Nanobody variants against the immunity protein Imm1

The target was the immunity protein Imm1 from Pseudonocardiaceae, or possibly one domain of it: MRTMIQANFASGVDELRATEDVHRLLDRLTVAQDATLVHTECPDHHVWVGVRGDRGAMLFTDVITGSWVSLGEGPRQRPRYAGVNFPTHCEIPVADLAVAIEEFLATGQRPTLVPWQQVR

The starting binder was this nanobody: QVQLQESGGGLVQPGGSLRLSCAASGFTLGDFEMSWVRQAPGEGREWVSSIIGINDFTYYADSVKGRFTIARDNVKNTLYLLMDSLKSDDTAVYYCARVDFEDLGRYSWGQGTQVTVSS

This is the structural model for those sequences.
């Protein structure tokens, strides 16, 4: 793989090139809570990732085509991520975040291996 | 009210330079991911450049890399696009865009400013 993701945290930047980097990213997210991922071969596609304990949420944005939030089994009330109220049922397990981020690393496209709900 | 006002467009010869400005009101521009998007006559929108994150990381479409520079001035609450080595293919209306994470990634757009590159 020659693709690269830049993960933008409040405290700095990580670069992802391979699957083991995804695990390191998720470890950092348990402390830093969120980051914006930009794929260097598709820099107009952004994946924001937030983590709360063993669960988290994703927001995919494409400045031309729209915005999508992950879809999971909960929570029933809108959770807050970085001061933002996300939709109900936006949370998926951290293991599923890992799968989705690995797909984004490989493709630069909105991951298909997790469910999504479109938002505007 | 969130408002974005682009300016600085005009007629320029190939090889020339322009600086576009996007004055923001109703929000602190430095807190948001900001983008430039352009639309040539009869074509769809084309993403040009973005500036994101606390460290102001910048990203460019391949068609403008090395020629265009995105920057922002948080004192003036203004986004810039510095365009050098302009080509006829750069002729378009240029729009400033803000993504609003509090509205789940909704984009707000300015009215656009026309750039025309012609001899």
């Amino acid at each position: 793989m020659r693709t690269m993701i830049q993960a933008n945290f409040a405290s700095g930047v990580d670069e992802l090139r391979a699957t083991e980097d995804v695990h390191r990213l998720l470890d950092r997210l348990t402390v830093a809570q969120d980051a914006t991922l930009v794929h260097t071969e598709c820099p107009d596609h952004h994946v924001w990732v937030g983590v709360r304990g063993d669960r988290g949420a994703m927001l995919f944005t494409d400045v031309i085509t729209g915005s999508w939030v992950s879809l999971g089994e909960g929570p029933r009330q809108r959770p807050r991520y970085a001061g933002v109220n996300f939709p109900t049922h936006c949370e998926i397990p951290v293991a599923d975040l890992a799968v989705a981020i690995e797909e984004f690393l490989a493709t630069g496209q909105r991951p298909t291996l997790v469910p999504w709900q479109q938002v505007r | 009210q969130v408002q974005l006002q682009e300016s600085g467009g005009g007629l320029v010869q190939p090889g020339g330079s322009l600086r576009l400005s996007c004055a923001a009101s109703g929000f602190t521009l430095g807190d948001f991911e900001m983008s430039w998007v352009r639309q040539a006559p009869g074509e769809g929108r084309e993403w040009v450049s973005s500036i994101i994150g606390i460290n102001d990381f910048t990203y460019y479409a391949d068609s403008v890399k090395g020629r265009f520079t995105i920057a922002r001035d948080n004192v003036k609450n203004t986004l810039y696009l510095l365009m050098d080595s302009l080509k006829s293919d750069d002729t378009a209306v240029y729009y400033c865009a803000r993504v609003d994470f509090e509205d789940l990634g909704r984009y707000s757009w300015g009215q656009g400013t026309q750039v025309t590159v012609s001899s």

The site lay across several strands of Imm1 and their neighbouring loops. The nanobody's CDR2 faced target Gln6, Asn8, Val13 and Val38, while CDR3 reached target Leu59, Phe86, Pro87 and Val119. Its framework residues Val37, Arg45, Trp47 and Trp109 gathered around target Val63 and Ile64. Numbering is sequential along each chain and follows no antibody scheme. All structures and changes in binding came from computation, and none was measured. Each step was compared with the parent sequence, meaning the best design up to that point.

Step 1, I52Y/I54L, left predicted binding about the same. In CDR2, Tyr52 kept the isoleucine's contact with target Asn8 and added packing and a hydrogen bond to Thr36. Leu54 settled against target Ala10, which Ile54 had only grazed. The added contacts brought no clear benefit, and neither swap was kept.

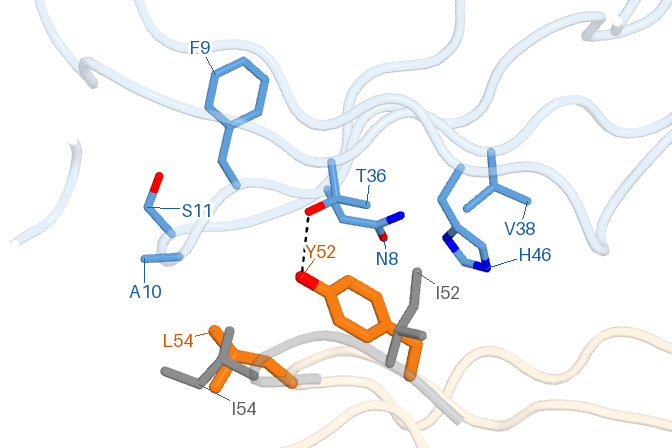
I52Y/I54L near target Asn8, Ala10 and Thr36, with old side chains in gray, new ones in orange and target residues in blue. Throughout, dashed lines are the polar contacts of just the one model drawn; a bond that most other predictions lack is treated as absent in the text.

In step 2, I52Y/F101Y/G105A was predicted to bind more weakly and was dropped. Tyr52 now lay against target Asn8, Val38 and His46. In CDR3, Tyr101 touched target Leu59 as the phenylalanine had, while Ala105 kept the backbone hydrogen bond to target Ser67 and added packing on Leu59 and Thr61. These contacts did not explain the loss, though the extra hydroxyl or methyl may have fitted poorly in CDR3.

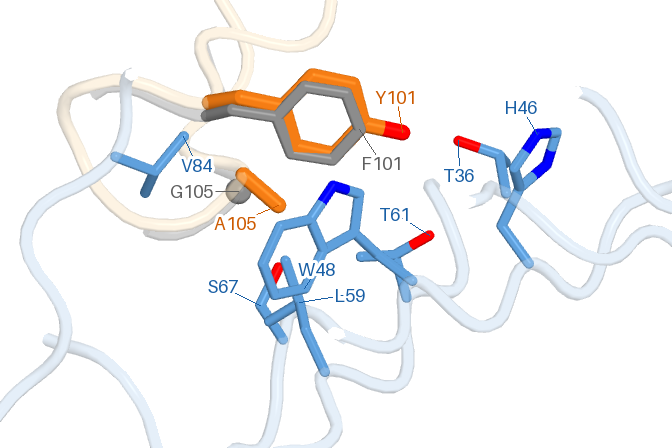
F101Y/G105A beside target Leu59, Thr61 and Ser67.

Y59L, alone in step 3, weakened predicted binding. Tyr59 in CDR2 had hydrogen-bonded to target Gln6 and rested against Val38 and Pro43, whereas leucine reached only Val38. Binder Phe101 gained a contact with target Val84, but this apparently could not replace the tyrosine's ring and hydroxyl. Tyr59 stayed.

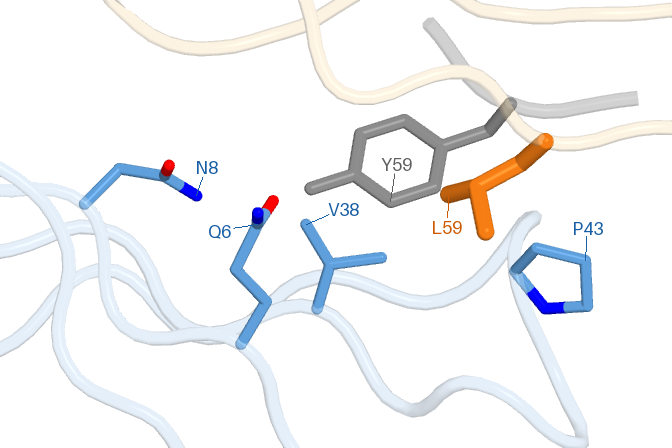
Y59L with target Gln6, Val38 and Pro43.

Step 4 made D100S, which was predicted to bind more tightly. Neither side chain at this CDR3 position held a steady contact with Imm1. Next to it, however, Phe101 gained packing on target Ala82, Val84 and Phe86, while binder Gly105 lost its backbone bond to target Ser67. The smaller, uncharged serine may have let the loop settle against that hydrophobic patch. This variant became the parent sequence.

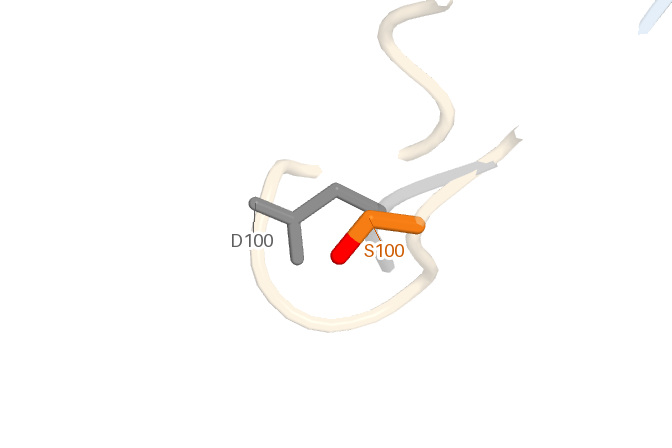
D100S, with no target residue close enough to be drawn.

With A97N/Y107M in step 5, the nanobody was again predicted to bind more tightly. At the base of CDR3, residue 97 only brushed target Val63 before and after. Tyr107 had lain along target Thr61, Asp62 and Val63 and bonded to the Val63 backbone, whereas Met107 touched target Val63 and Gly66. The framework contacts changed too: binder Val37 and Trp47 gained target Ile64, and binder Val37 and Trp109 left target Val63. That repacking may have helped, but neither swap was isolated. Both were carried forward.

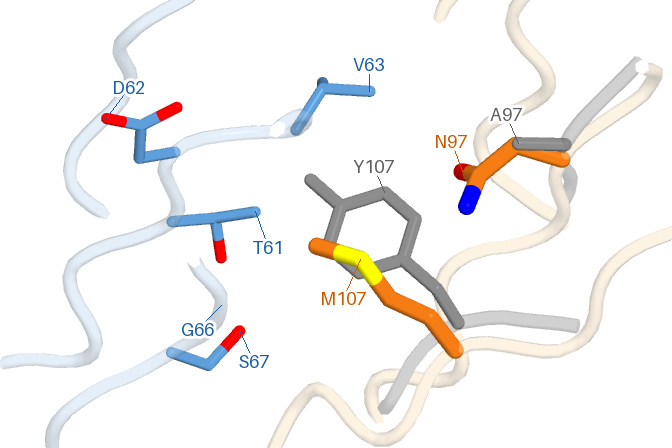
A97N/Y107M around target Thr61, Asp62, Val63 and Gly66.

Step 6, L104M/M107Y, was predicted to bind much more weakly. Met104 touched target Phe86, Pro87 and Val119, just as leucine had, and Tyr107 recovered its bond to the backbone of target Val63. Binder Val37 and Trp109 returned to that valine, but binder Val37, Arg45 and Trp47 all lost target Ile64. The cost could have come from that lost packing or from the more flexible methionine at 104. The parent sequence stood.

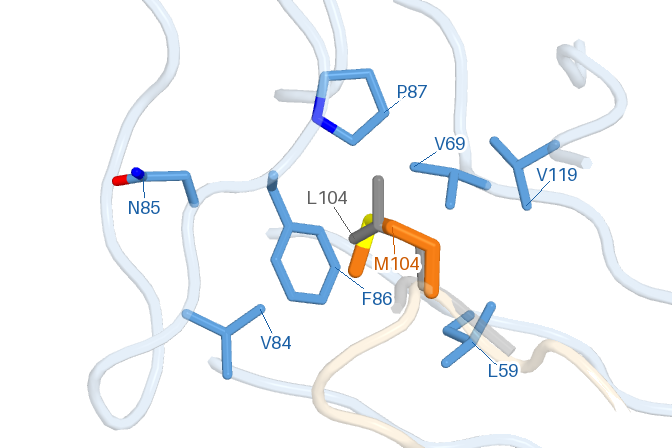
L104M among target Phe86, Pro87 and Val119.

For L104D/R106P in step 7, predicted binding was also far weaker. Asp104 traded the leucine's packing on target Phe86, Pro87 and Val119 for a salt bridge with target Arg78. Pro106 removed a positive charge that had sat near target Arg120, but made no lasting contact itself. The nanobody shifted, and its Phe101 lost target Trp48 and Ala82. Better charge pairing apparently did not make up for lost hydrophobic contact or a backbone constrained by proline, and both swaps were discarded.

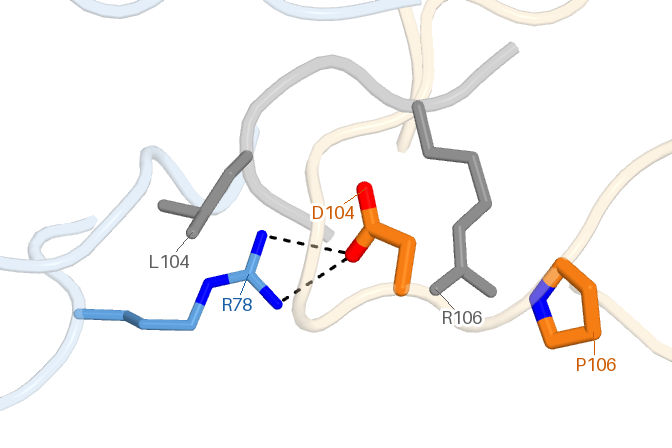
L104D/R106P with target Arg78, the old binder laid onto the new pose.

Step 8 was the single swap F101P, predicted to bind more weakly. Phe101 had spanned target Trp48, Leu59, Ala82, Val84 and Phe86, and the smaller proline no longer reached Trp48 or Ala82. Binder Leu104 also lost target Phe86. In this background, thinner coverage of the hydrophobic patch probably outweighed new CDR2 contacts with target Thr36 and Ala10, and the parent sequence was unchanged.

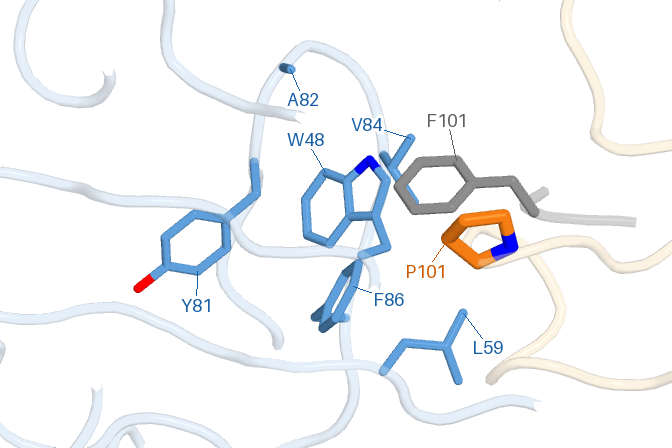
F101P against target Trp48, Leu59, Ala82, Val84 and Phe86.

In step 9, E33N/F101P/M107Y gave tighter predicted binding. Glu33 in CDR1 had packed against and hydrogen-bonded to target His46, while the shorter, neutral Asn33 bonded to target Thr36. Pro101 again covered only target Leu59, Val84 and Phe86, and Tyr107 gave up the methionine's contacts and merely grazed target Arg120. Binder Phe32 gained target Val84, and binder Ile52 gained target Asn8 and Thr36. Since F101P alone had been unfavorable, the gain appeared to depend on one or both of its companions. All three swaps entered the parent sequence.

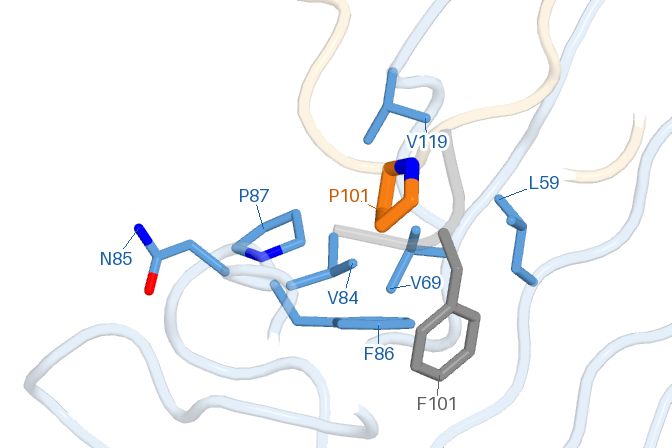
F101P near target Leu59, Val84 and Phe86, the old binder laid onto the new pose.

The F32E/Y59V/D103E variant of step 10 was predicted to bind far more weakly and was set aside. Glu32 lost the phenylalanine's packing on target Val84. Val59 kept only target Pro43, giving up the tyrosine's hydrogen bonds to Gln6 and Asn8 and its contact with Val38. Glu103 lost the aspartate's faint contact with target Val119 and Arg120. Step 3 made the loss of Tyr59 a likely contributor, although its share could not be separated here.

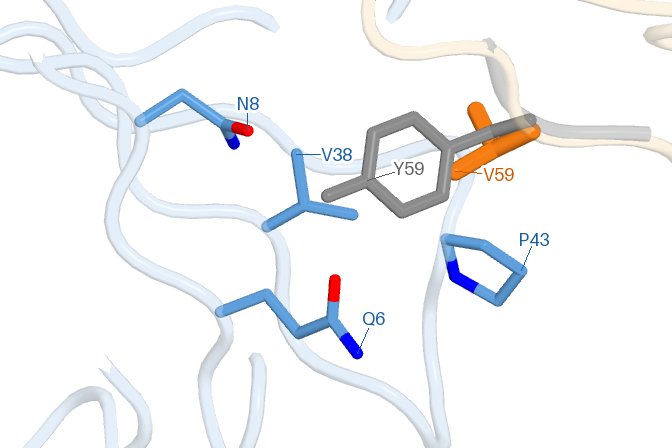
Y59V with target Gln6, Asn8, Val38 and Pro43.

Step 11 introduced E102D/Y107P, with no appreciable change in predicted binding. Glu102 had lain against target Val84 and Asn85 and bonded to the Asn85 backbone, whereas the shorter aspartate just skimmed Val84. Pro107 made no steady contact, but the tyrosine had made little in this parent. The contacts did not show why shortening residue 102 was tolerated. Neither swap was adopted.

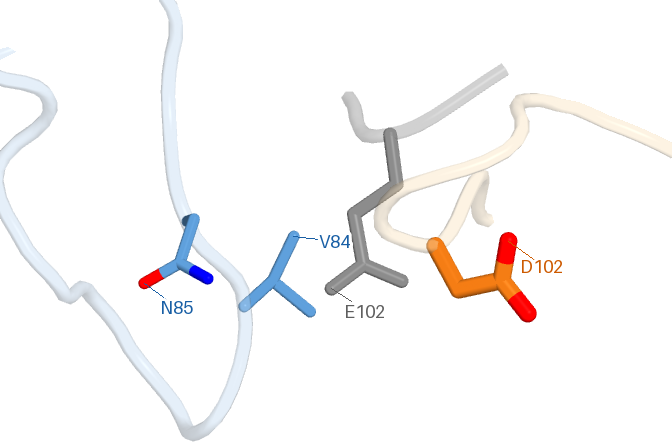
E102D beside target Val84 and Asn85.

After N55G/F57I in step 12, the nanobody was predicted to bind more weakly. Asn55 had packed against target Asn8 and hydrogen-bonded to it and to the Phe9 backbone, and glycine kept none of this. Ile57 retained the phenylalanine's contact with target Val13 and added Asn8, while binder Ile54 lost that asparagine. The missing amide at 55 seemed the likelier cause, and the pair was not kept.

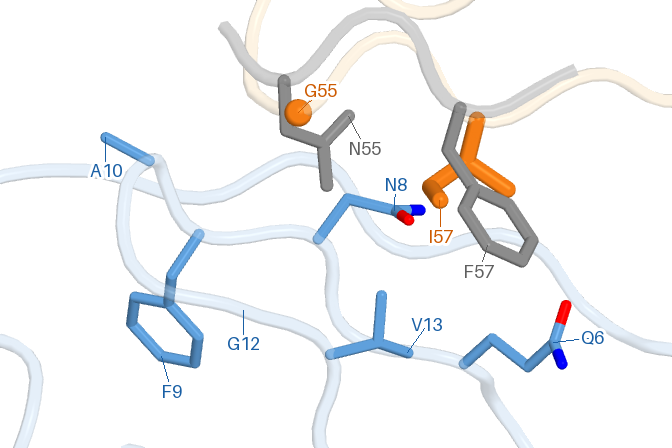
N55G/F57I along target Asn8, Phe9 and Val13.

Step 13, I52N/F57L, weakened predicted binding sharply. Asn52 still touched target Asn8, but replaced the isoleucine's packing on Thr36 with a hydrogen bond, and binder Asn33 lost its own bond to that threonine. Leu57 made only glancing contact with target Gln6, Asn8 and Val13, where phenylalanine had rested on Val13. Together the swaps probably loosened the nonpolar packing of CDR2 on the strands. Both were rejected.

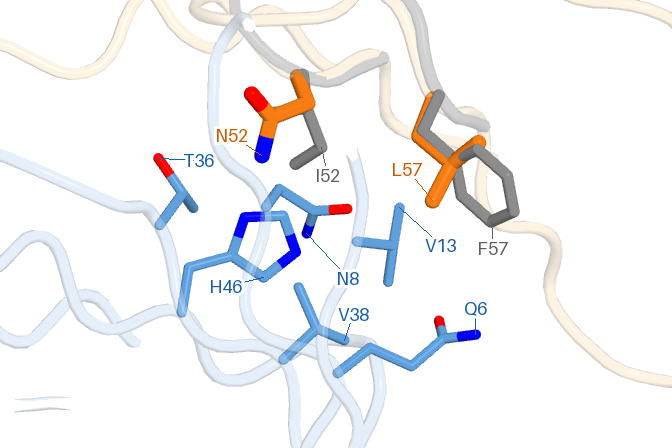
I52N/F57L facing target Gln6, Asn8, Val13 and Thr36.

In step 14, I52L/N55G/P101F was predicted to bind much more weakly. Leu52 lost the isoleucine's close fit to target Asn8 and Thr36, and Gly55 again gave up the asparagine's hydrogen bonds. Phe101 regained target Trp48 and Ala82, but the nanobody moved, and its Phe32, Asn33 and Val37 all lost contacts. Broader packing by CDR3 apparently could not offset the losses elsewhere, so the parent sequence remained.

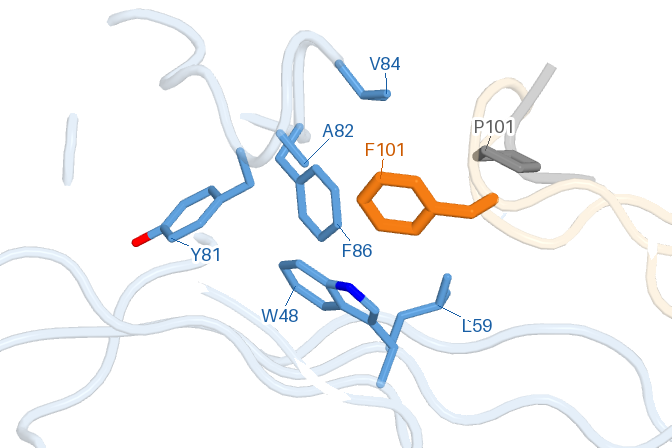
P101F among target Trp48, Leu59, Ala82, Val84 and Phe86, the old binder laid onto the new pose.

S35W, in step 15, was predicted to bind about as tightly as the parent sequence. Ser35 in CDR1 had touched target Val63. Tryptophan kept that contact, reached target Thr61 and bonded to the Val63 backbone, while binder Tyr59 lost target Pro43. There seemed to be room for a large ring but no net advantage in it, and serine was retained.

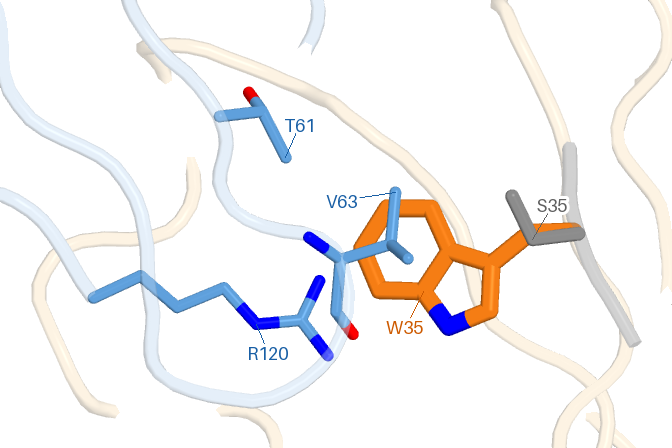
S35W next to target Thr61, Val63 and Arg120.

Step 16 combined G30S/N97A and was predicted to bind more tightly. Residue 30 in CDR1 had no steady target contact in either form. Asn97 had hydrogen-bonded to target Arg120, whereas alanine only brushed Val63. Elsewhere, binder Asn33 exchanged its bond to target Thr36 for packing on Trp48, and binder Phe32 left target Val84. In the framework, Val37 gained target Val63 and Arg45 bonded to the backbone of target Ile64. The benefit was probably indirect and could not be assigned to either swap. Both were kept.

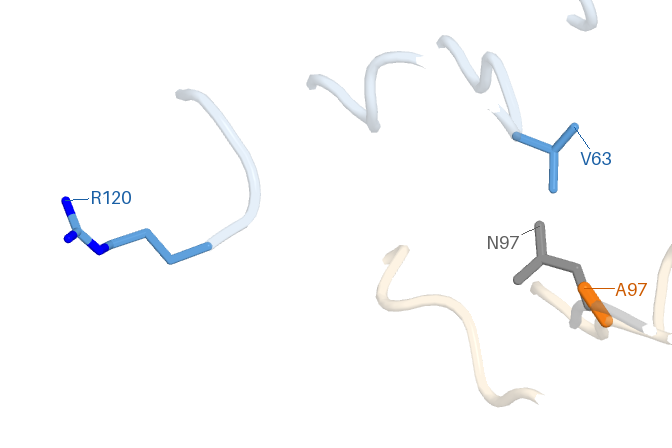
N97A with target Val63 and Arg120.

The step 16 variant was the best overall and was predicted to bind far more tightly than the start, with a confidently modelled interface. It carried G30S/E33N/D100S/F101P, positions 97 and 107 having returned to their starting residues. Its sequence was: QVQLQESGGGLVQPGGSLRLSCAASGFTLSDFNMSWVRQAPGEGREWVSSIIGINDFTYYADSVKGRFTIARDNVKNTLYLLMDSLKSDDTAVYYCARVSPEDLGRYSWGQGTQVTVSS

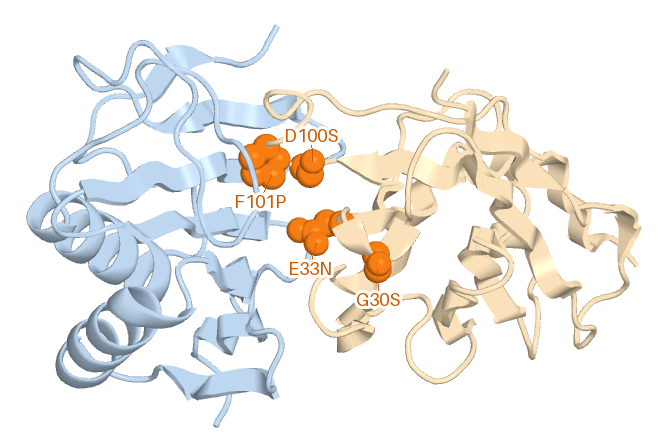
The whole final complex, with Imm1 in pale blue, the nanobody in pale orange and the side chains of G30S/E33N/D100S/F101P as orange spheres.

Taken together, the predictions favored a binder that held three parts of Imm1. On the strands around target Gln6, Asn8 and Thr36, they favored a CDR2 that combined hydrogen bonds from Tyr59 and Asn55 with nonpolar packing from Ile52, Ile54 and Phe57. Only Tyr59 among these was tested alone. Around target Val63 and Ile64, the best design placed framework Val37, Arg45, Trp47 and Trp109, along with Tyr107, although that position accepted other residues in some backgrounds. On the hydrophobic surface of target Trp48, Leu59, Val84, Phe86 and Pro87, the predictions favored a nonpolar ring at binder position 101 and leucine at 104, with a small, neutral serine at 100. Proline at 101 was favored only in the company of Asn33 and Tyr107.

The predictions argued against smaller aliphatic residues at binder position 59, and against combinations that removed the Asn55 amide, loosened the packing of Ile52 or replaced Leu104. An extra hydrogen bond or salt bridge was no assurance of tighter predicted binding, and the favored variants all changed how residues beyond the swapped positions sat on the target.